Mutating a minibinder against a Flavobacteriales DUF5675 protein

A glutamine on a loop of the target lay against the binder's first helix, offering an amide that can both donate and accept hydrogen bonds. The site also held several leucines and was rich in arginine. The target was a DUF5675 domain-containing protein from Flavobacteriales, and its partner was a helical minibinder of 72 residues. Nothing here rests on a binding experiment, as every structure and effect was predicted.

Target sequence: MELQLLRTYMSKGTNGRLYHDGRELCKCIELGWHKNAKQRSCVPEGEYRLSKRYSSRHGWHFQLMDVPGRSLILVHPANCAERELLGCIAPVTGHTGEGRGYSSRLAMQKLKDLLFPIMDQGHIVKLLISS

Starting binder: GEEEDREEMIRALNRLIDNATLEEIRREKRRVLRMIRRRLEAGEDIEEYKSMEDVFLHGVELIEDEARRKGR

Predicted structure:
């Protein structure tokens, strides 16, 4: 299964549209592109395998695997990239500004409802990031 | 200034992310928060330093959680 994240790079962040099978599932927010600098930049464009991950803060969520030069790149809820992201990707219901959105937890739940059954059956889920 | 303090915050997170113990993480957390909060108390670049505090606390929480998962 493959998801497509289509980015628009802006000065204060990166806004995205997340697609499955040609249909937009939700929006995303990330940090701006700063040459993959750790804790400053969104991750490079490319294709990444997603895995399920658990933490006490976010419960069940997703991790991007094998991101060049980066550790702990997750998909988790956030409504403001500047205040809540250091390179992770946050699904949002809609955008409110550059790197900002609303109702991230609702968007995250839509993603979990779609992907967890597929992952629990042992199928690979990939995220293709492009602009 | 704010850019230098942000760079120090980033360097601290990078020192911690892959191999720090929980005690080292907590020590660095106190040090960096003190730096940020002194600026806030002085009224300097308030929105920028509030943002820096928020993202730092988020980053440390992720690093601390990962250190617990790995038994550090």
């Amino acid at each position: 299964m493959e998801l497509q994240l289509l980015r628009t790079y802006m000065s204060k962040g990166t806004n995205g549209r997340l697609y499955h099978d040609g249909r937009e599932l939700c929006k995303c927010i990330e940090l701006g592109w700063h040459k993959n600098a750790k804790q400053r930049s969104c991750v490079p464009e490319g294709e990444y395998r997603l895995s399920k991950r658990y933490s006490s803060r976010h419960g069940w969520h997703f991790q991007l695997m094998d991101v060049p030069g980066r550790s702990l790149i997750l998909v988790h809820p956030a409504n403001c990239a500047e205040r809540e992201l250091l390179g992770c990707i946050a699904p949002v219901t809609g955008h409110t500004g550059e790197g900002r959105g609303y109702s991230s937890r609702l968007a995250m739940q839509k993603l979990k409802d779609l992907l967890f059954p597929i992952m629990d059956q042992g199928h690979i889920v990939k995220l293709l990031i492009s602009s | 200034g704010e850019e230098e303090d942000r760079e120090e915050m980033i360097r601290a997170l990078n020192r911690l992310i892959d191999n720090a113990t929980l005690e080292e993480i907590r020590r660095e957390k106190r040090r960096v928060l003190r730096m940020i909060r002194r600026r806030l108390e002085a009224g300097e670049d308030i929105e920028e330093y509030k943002s820096m505090e928020d993202v730092f606390l988020h980053g440390v929480e992720l690093i601390e959680d990962e250190a617990r998962r790995k038994g550090r």

In the starting model, the binder's Ile10, Leu13 and Asn14 gathered around that glutamine, target Gln39, while binder Ile17 rested on target Ser71 and Leu72. Along the binder's third helix, Val55 and Leu62 covered target Leu86 and Leu74, and acidic side chains paired with target Arg53, Arg57 and Arg83. Each mutant was made from, and compared with, the best design so far, called the reference.

The first mutant combined Ala12Val and Ile17Glu in helix 1 and gave a large predicted loss. It could not be placed reliably on the target. Ala12 had made no lasting contact, whereas Ile17 had touched target Ser71 and Leu72, so a charge replacing that hydrocarbon was the likelier cause.

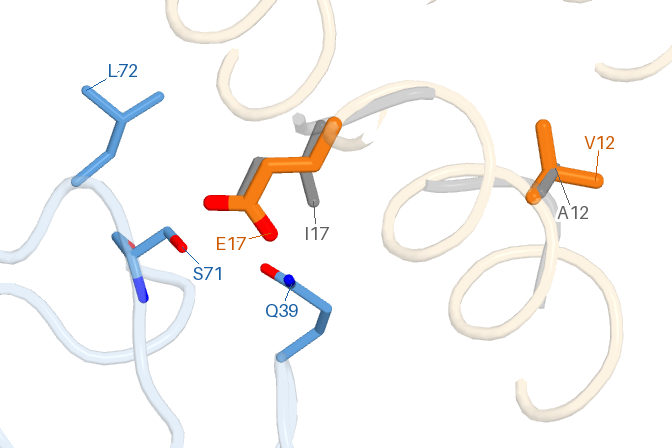
Ile17Glu and Ala12Val overlaid on the reference pose near target Gln39, Ser71 and Leu72, with old side chains gray, new ones orange and target residues blue. Throughout, dashed lines are the polar contacts of just the one model drawn; the discussion ignores those that don't recur across predictions.

Leu13Ile in helix 1, with Arg69Gly in helix 3, also brought a large predicted loss. Isoleucine kept the contact with target Gln39 but no longer reached Leu86. Glycine removed a like-charge encounter with target Arg53, but also the packing on it and a hydrogen bond to the backbone of target Tyr54. Either mutation could have been responsible.

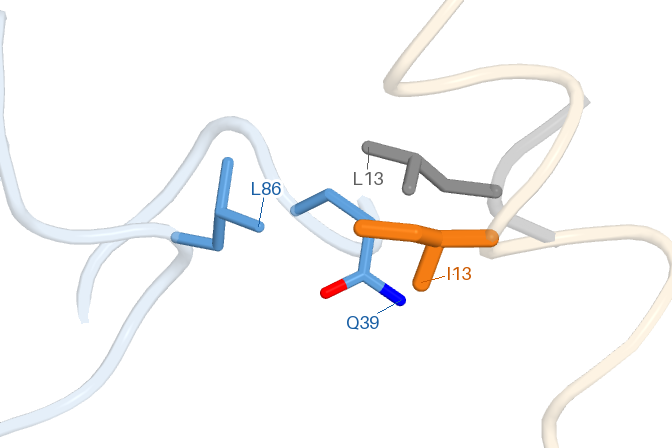
Leu13Ile beside target Gln39 and Leu86.

Pairing Ser51Glu with Glu66Arg in helix 3 led to a large predicted loss, with no dependable binding arrangement. Ser51 had only grazed target Glu82 and Arg83. Glu66 had formed a salt bridge with target Arg53 and leaned on Leu72, so reversing its charge plausibly turned attraction into repulsion.

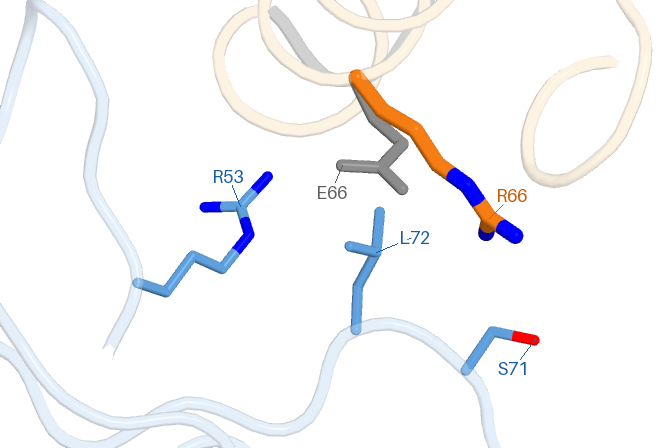
Glu66Arg overlaid on the reference pose, with target Arg53, Ser71 and Leu72.

For Arg6Tyr with Glu66Asp, the predicted loss was again large, and the binder's position was uncertain. Aspartate keeps the charge of glutamate but is one carbon shorter, and may have fallen short of target Arg53. A bulky ring in helix 1, where Arg6 had skimmed target Arg40, could also have contributed.

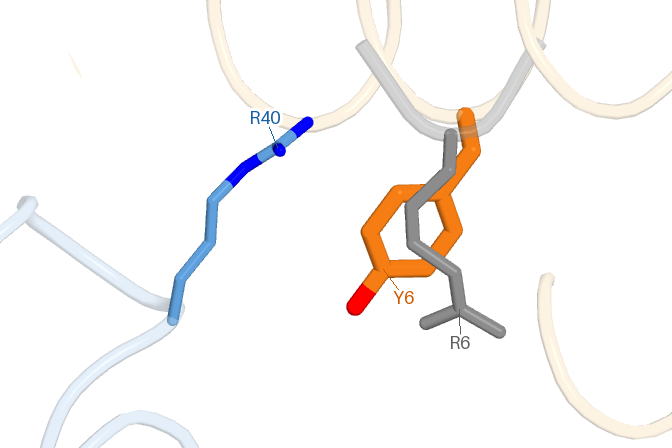
Arg6Tyr near target Arg40.

Ile17Glu was then made alone and produced a large predicted loss. No trustworthy complex emerged, so this mutation was enough to upset the starting design without Ala12Val. Burying a carboxylate is costly unless polar partners replace the water around it, and the spot against target Ser71 and Leu72 presumably offered too little in return.

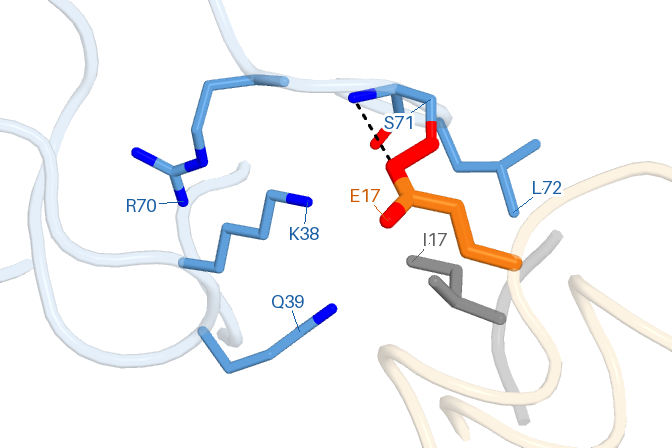
Ile17Glu among target Lys38, Gln39, Arg70, Ser71 and Leu72.

Glu7Arg together with Asp18Tyr resulted in a predicted loss. Position 7 gave up its faint touch on target Arg40. In the loop after helix 1, Asp18 had hydrogen-bonded to target Ser71, whereas the tyrosine lay against target Lys38. The binder also sat differently on the target, which made the two effects hard to separate.

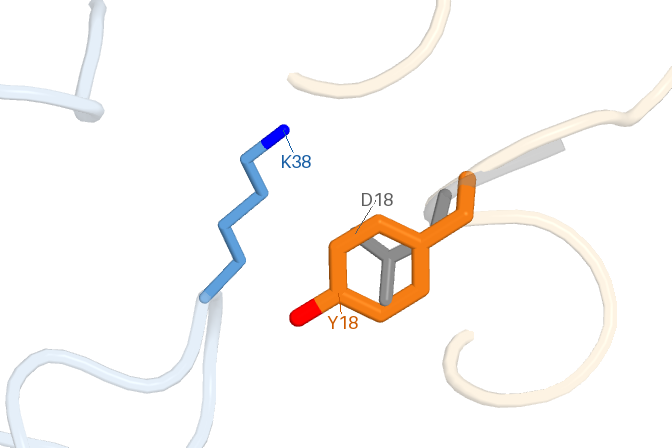
Asp18Tyr beside target Lys38, with the reference binder overlaid on the mutant's pose.

The next mutant carried Ser51Phe and Glu66Arg and showed a large predicted loss. Its docking was unresolved. The arginine again removed the acidic partner of target Arg53, although phenylalanine might also have crowded target Glu82 and Arg83.

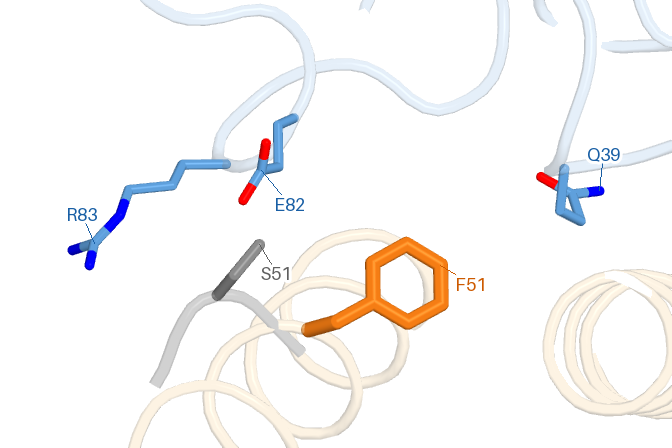
Ser51Phe overlaid on the reference pose, with target Gln39, Glu82 and Arg83.

With Ser51Asp and Glu66Gln came another large predicted loss and no reliable placement. Glutamine has the reach of glutamate without its charge, which suggested that the salt bridge to target Arg53 mattered in this design. Position 66 had never changed alone, however, and Asp51 might have been repelled by target Glu82.

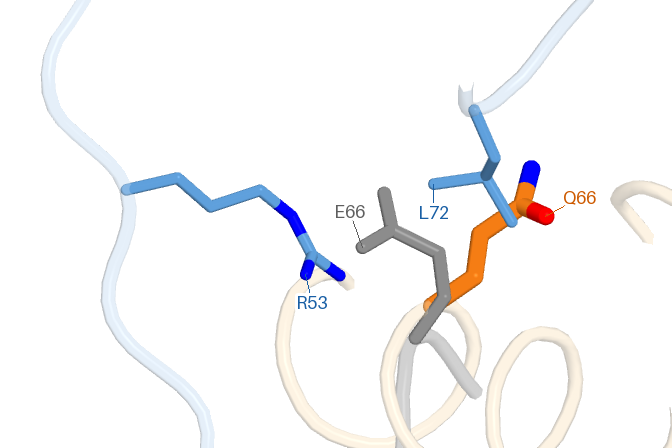
Glu66Gln overlaid on the reference pose, with target Arg53 and Leu72.

Glu47Asp plus Glu61Leu, both in helix 3, registered a predicted loss. The shorter Asp47 merely brushed target Arg83, where glutamate had made a salt bridge, and Leu61 lay on target Arg57 without the former charge pairing. Binder Asp65 also lost its bridge to target Arg53. Weaker attraction to this basic surface was a reasonable explanation.

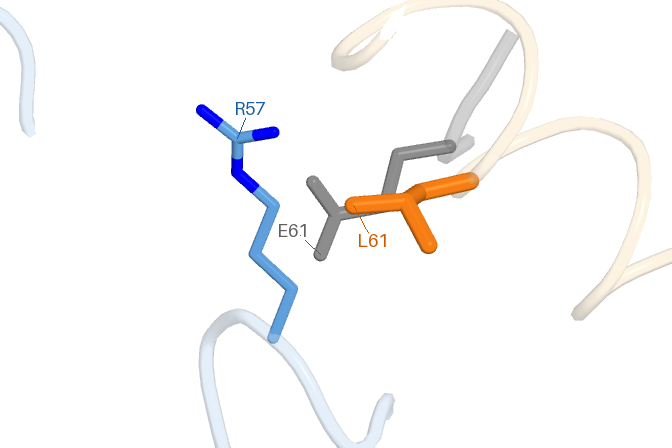
Glu61Leu against target Arg57.

Ile17Glu combined with Gly59Arg yielded a large predicted gain. Gly59, in helix 3, had hardly reached target Leu86. The arginine lay along target Leu72 and Leu86 and hydrogen-bonded to Gln39 and the backbone of Ser71 and Leu72. Glu17 gave up the contact with target Leu72 but bonded to Gln39 and the backbone of Ser71. Some contacts elsewhere lapsed, including the bridge from binder Glu47 to target Arg83.

Since Ile17Glu alone had been harmful, Arg59 made the difference, perhaps by filling the space over the glycine and balancing the new negative charge. Whether Glu17 added anything remained open, because Gly59Arg was never tried alone. The double mutant became the reference.

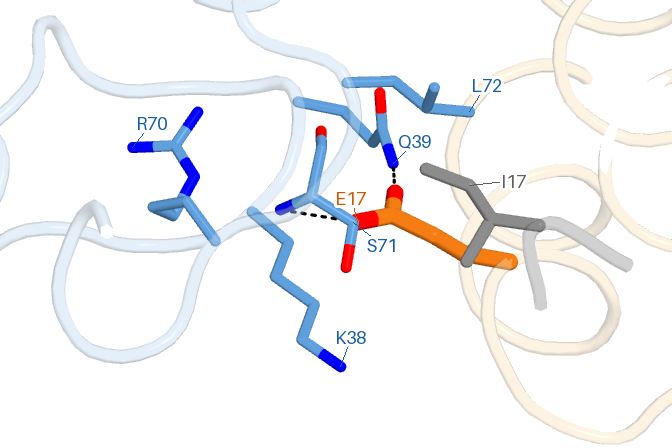
Ile17Glu with target Lys38, Gln39, Arg70, Ser71 and Leu72.

Leu57Ile in helix 3 left predicted binding essentially unchanged and was not kept. Leucine had rested against target Arg57, and isoleucine only skirted it, so that packing seemed to count for little.

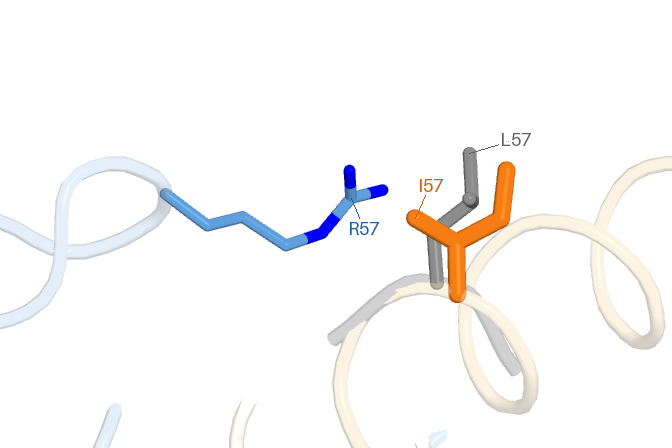
Leu57Ile next to target Arg57.

Asn14Leu with Arg59Trp caused a large predicted loss, leaving no credible model of the complex. Both original side chains had hydrogen-bonded to target Gln39. A leucine side chain cannot do so, and a rigid tryptophan probably could not reproduce the arginine's bonds to the target backbone at Ser71 and Leu72.

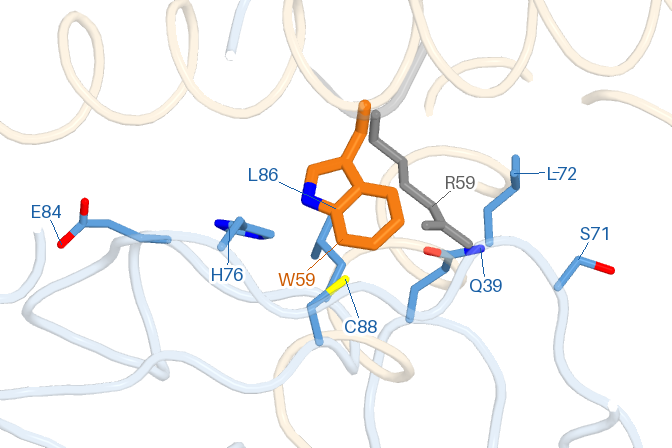
Arg59Trp overlaid on the reference pose, with target residues including Gln39, Ser71, Leu72 and Leu86.

The single mutation His58Phe in helix 3 earned a predicted gain. The binder's histidine had touched target Arg57, His58 and His76 and hydrogen-bonded to target His58. Phenylalanine dropped that bond, kept the packing and also reached target Leu74. The added nonpolar contact apparently outweighed both the bond and a lost contact between binder Glu66 and target Leu72. Phe58 was carried into the reference.

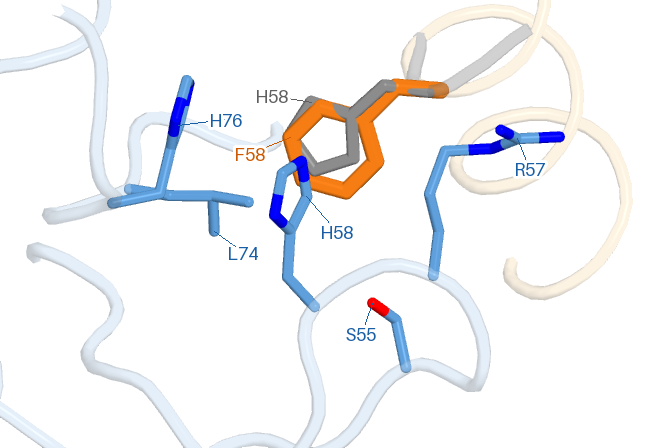
His58Phe among target Ser55, Arg57, His58, Leu74 and His76.

Arg6Tyr and Arg59Lys together incurred a large predicted loss. Position 6 was at the fringe of the interface before and after. Lys59 kept the positive charge and still touched target Leu86, but lost the packing on Leu72 and the hydrogen bonds to Gln39, Ser71 and Leu72. Although the tyrosine could not be cleared of blame, this pointed to a need for arginine's broad guanidinium group, beyond charge alone.

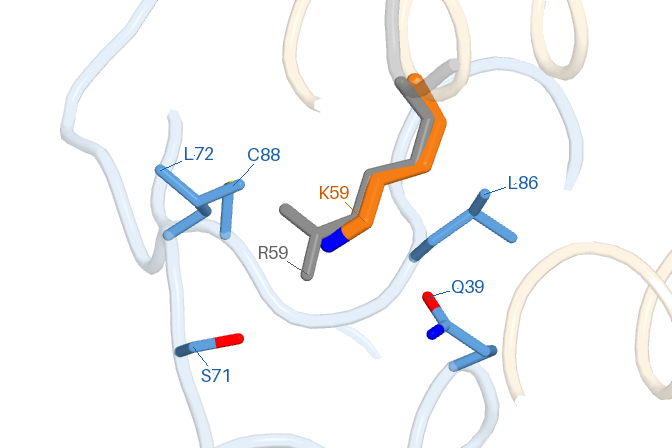
Arg59Lys with target Gln39, Ser71, Leu72, Leu86 and Cys88.

Glu47Asp on its own was about neutral in the prediction, and the reference stood. By now position 47 bonded to target Arg83 through its own backbone, which either side chain allowed.

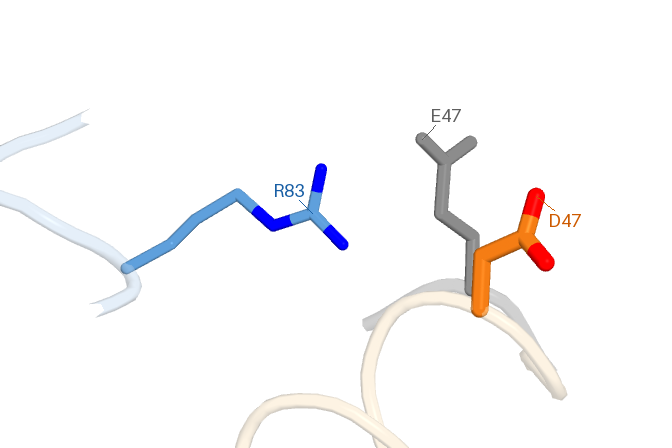
Glu47Asp beside target Arg83.

Leu62Arg in helix 3 ended in a large predicted loss. Leucine had covered target Leu74, whereas arginine lay against Leu72 instead. Binder Glu17 rearranged its contacts with target Ser71, and binder Asp18 lost its bond there. A long, charged side chain seemed both to forfeit a hydrophobic contact and to disturb the nearby polar network.

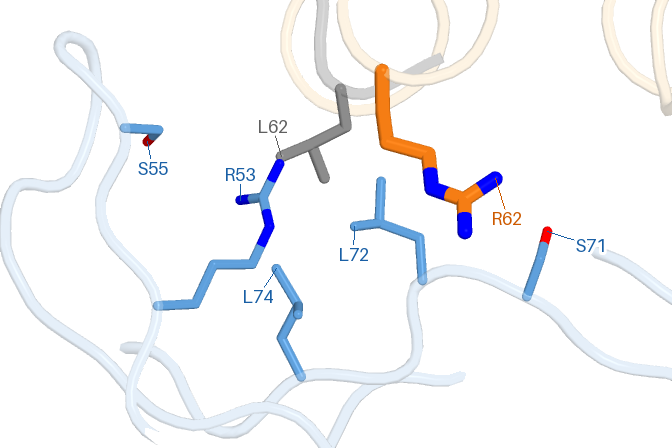
Leu62Arg with target Arg53, Ser55, Ser71, Leu72 and Leu74.

Ser51Ala with Phe58Lys delivered a predicted gain. Alanine, which favors helices, packed against target Arg83 where serine had bonded to its backbone. Lysine stayed on target Arg57 and His58, but left Leu74 and His76 and came close to the like charge of target Arg105. Binder Glu61 traded its salt bridge with target Arg57 for hydrogen bonds to that residue's backbone and to target Ser55. The lysine's own contacts did not explain the result, and neither mutation could be credited alone. Both entered the reference.

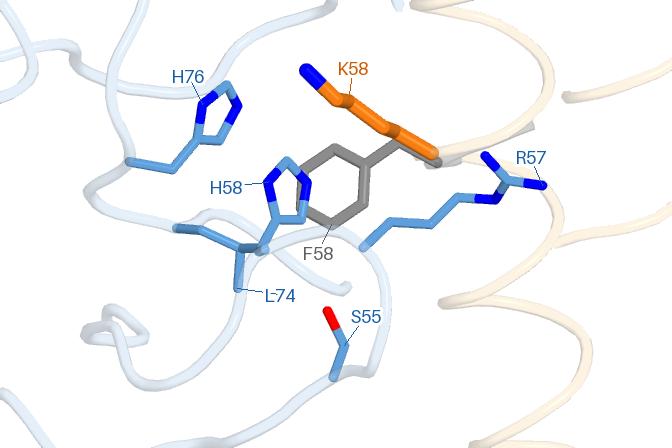
Phe58Lys among target Ser55, Arg57, His58, Leu74 and His76.

Arg59Glu gave a large predicted loss, and the binder found no convincing seat on the target. Glutamate cannot donate the hydrogen bonds that arginine had offered to target Gln39 and the backbone of Ser71 and Leu72, and it may also have repelled binder Glu17.

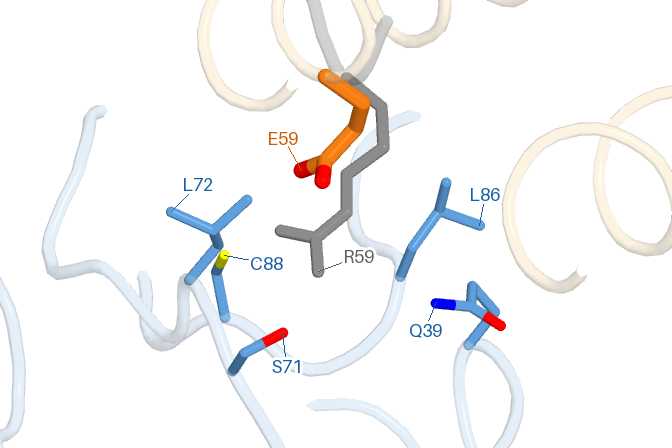
Arg59Glu with target Gln39, Ser71, Leu72, Leu86 and Cys88.

The best design overall carried Ile17Glu, Ser51Ala, His58Lys and Gly59Arg. It showed a large predicted gain over the start, and its interface was modelled with confidence.

Final binder: GEEEDREEMIRALNRLEDNATLEEIRREKRRVLRMIRRRLEAGEDIEEYKAMEDVFLKRVELIEDEARRKGR

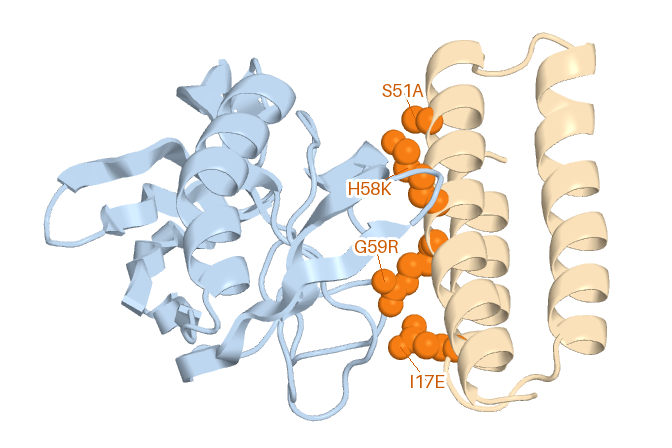
The whole final complex, with the target pale blue, the binder pale orange and the side chains that differ from the start as orange spheres.

Above all, the predictions favored arginine at binder position 59, where it could lie along target Leu72 and Leu86 while bonding to Gln39 and the backbone of Ser71 and Leu72. Glu17 was favored only in its company. The best model also kept Asn14 bonded to target Gln39 and Asp18 to target Ser71, with nonpolar side chains at binder positions 10, 13, 55 and 62. A small alanine at 51 did well together with lysine at 58, where phenylalanine had already improved on histidine. Binder Glu7 and Glu48 paired with target Arg40 and Arg83, and Glu61 engaged the target from Ser55 to Arg57.

The predictions disfavored glutamate at 59, arginine at 62, and glutamate at 17 without Arg59. On the less direct evidence of double mutants, they also argued against lysine or tryptophan at 59 and against replacing the acidic side chains at 61 and 66.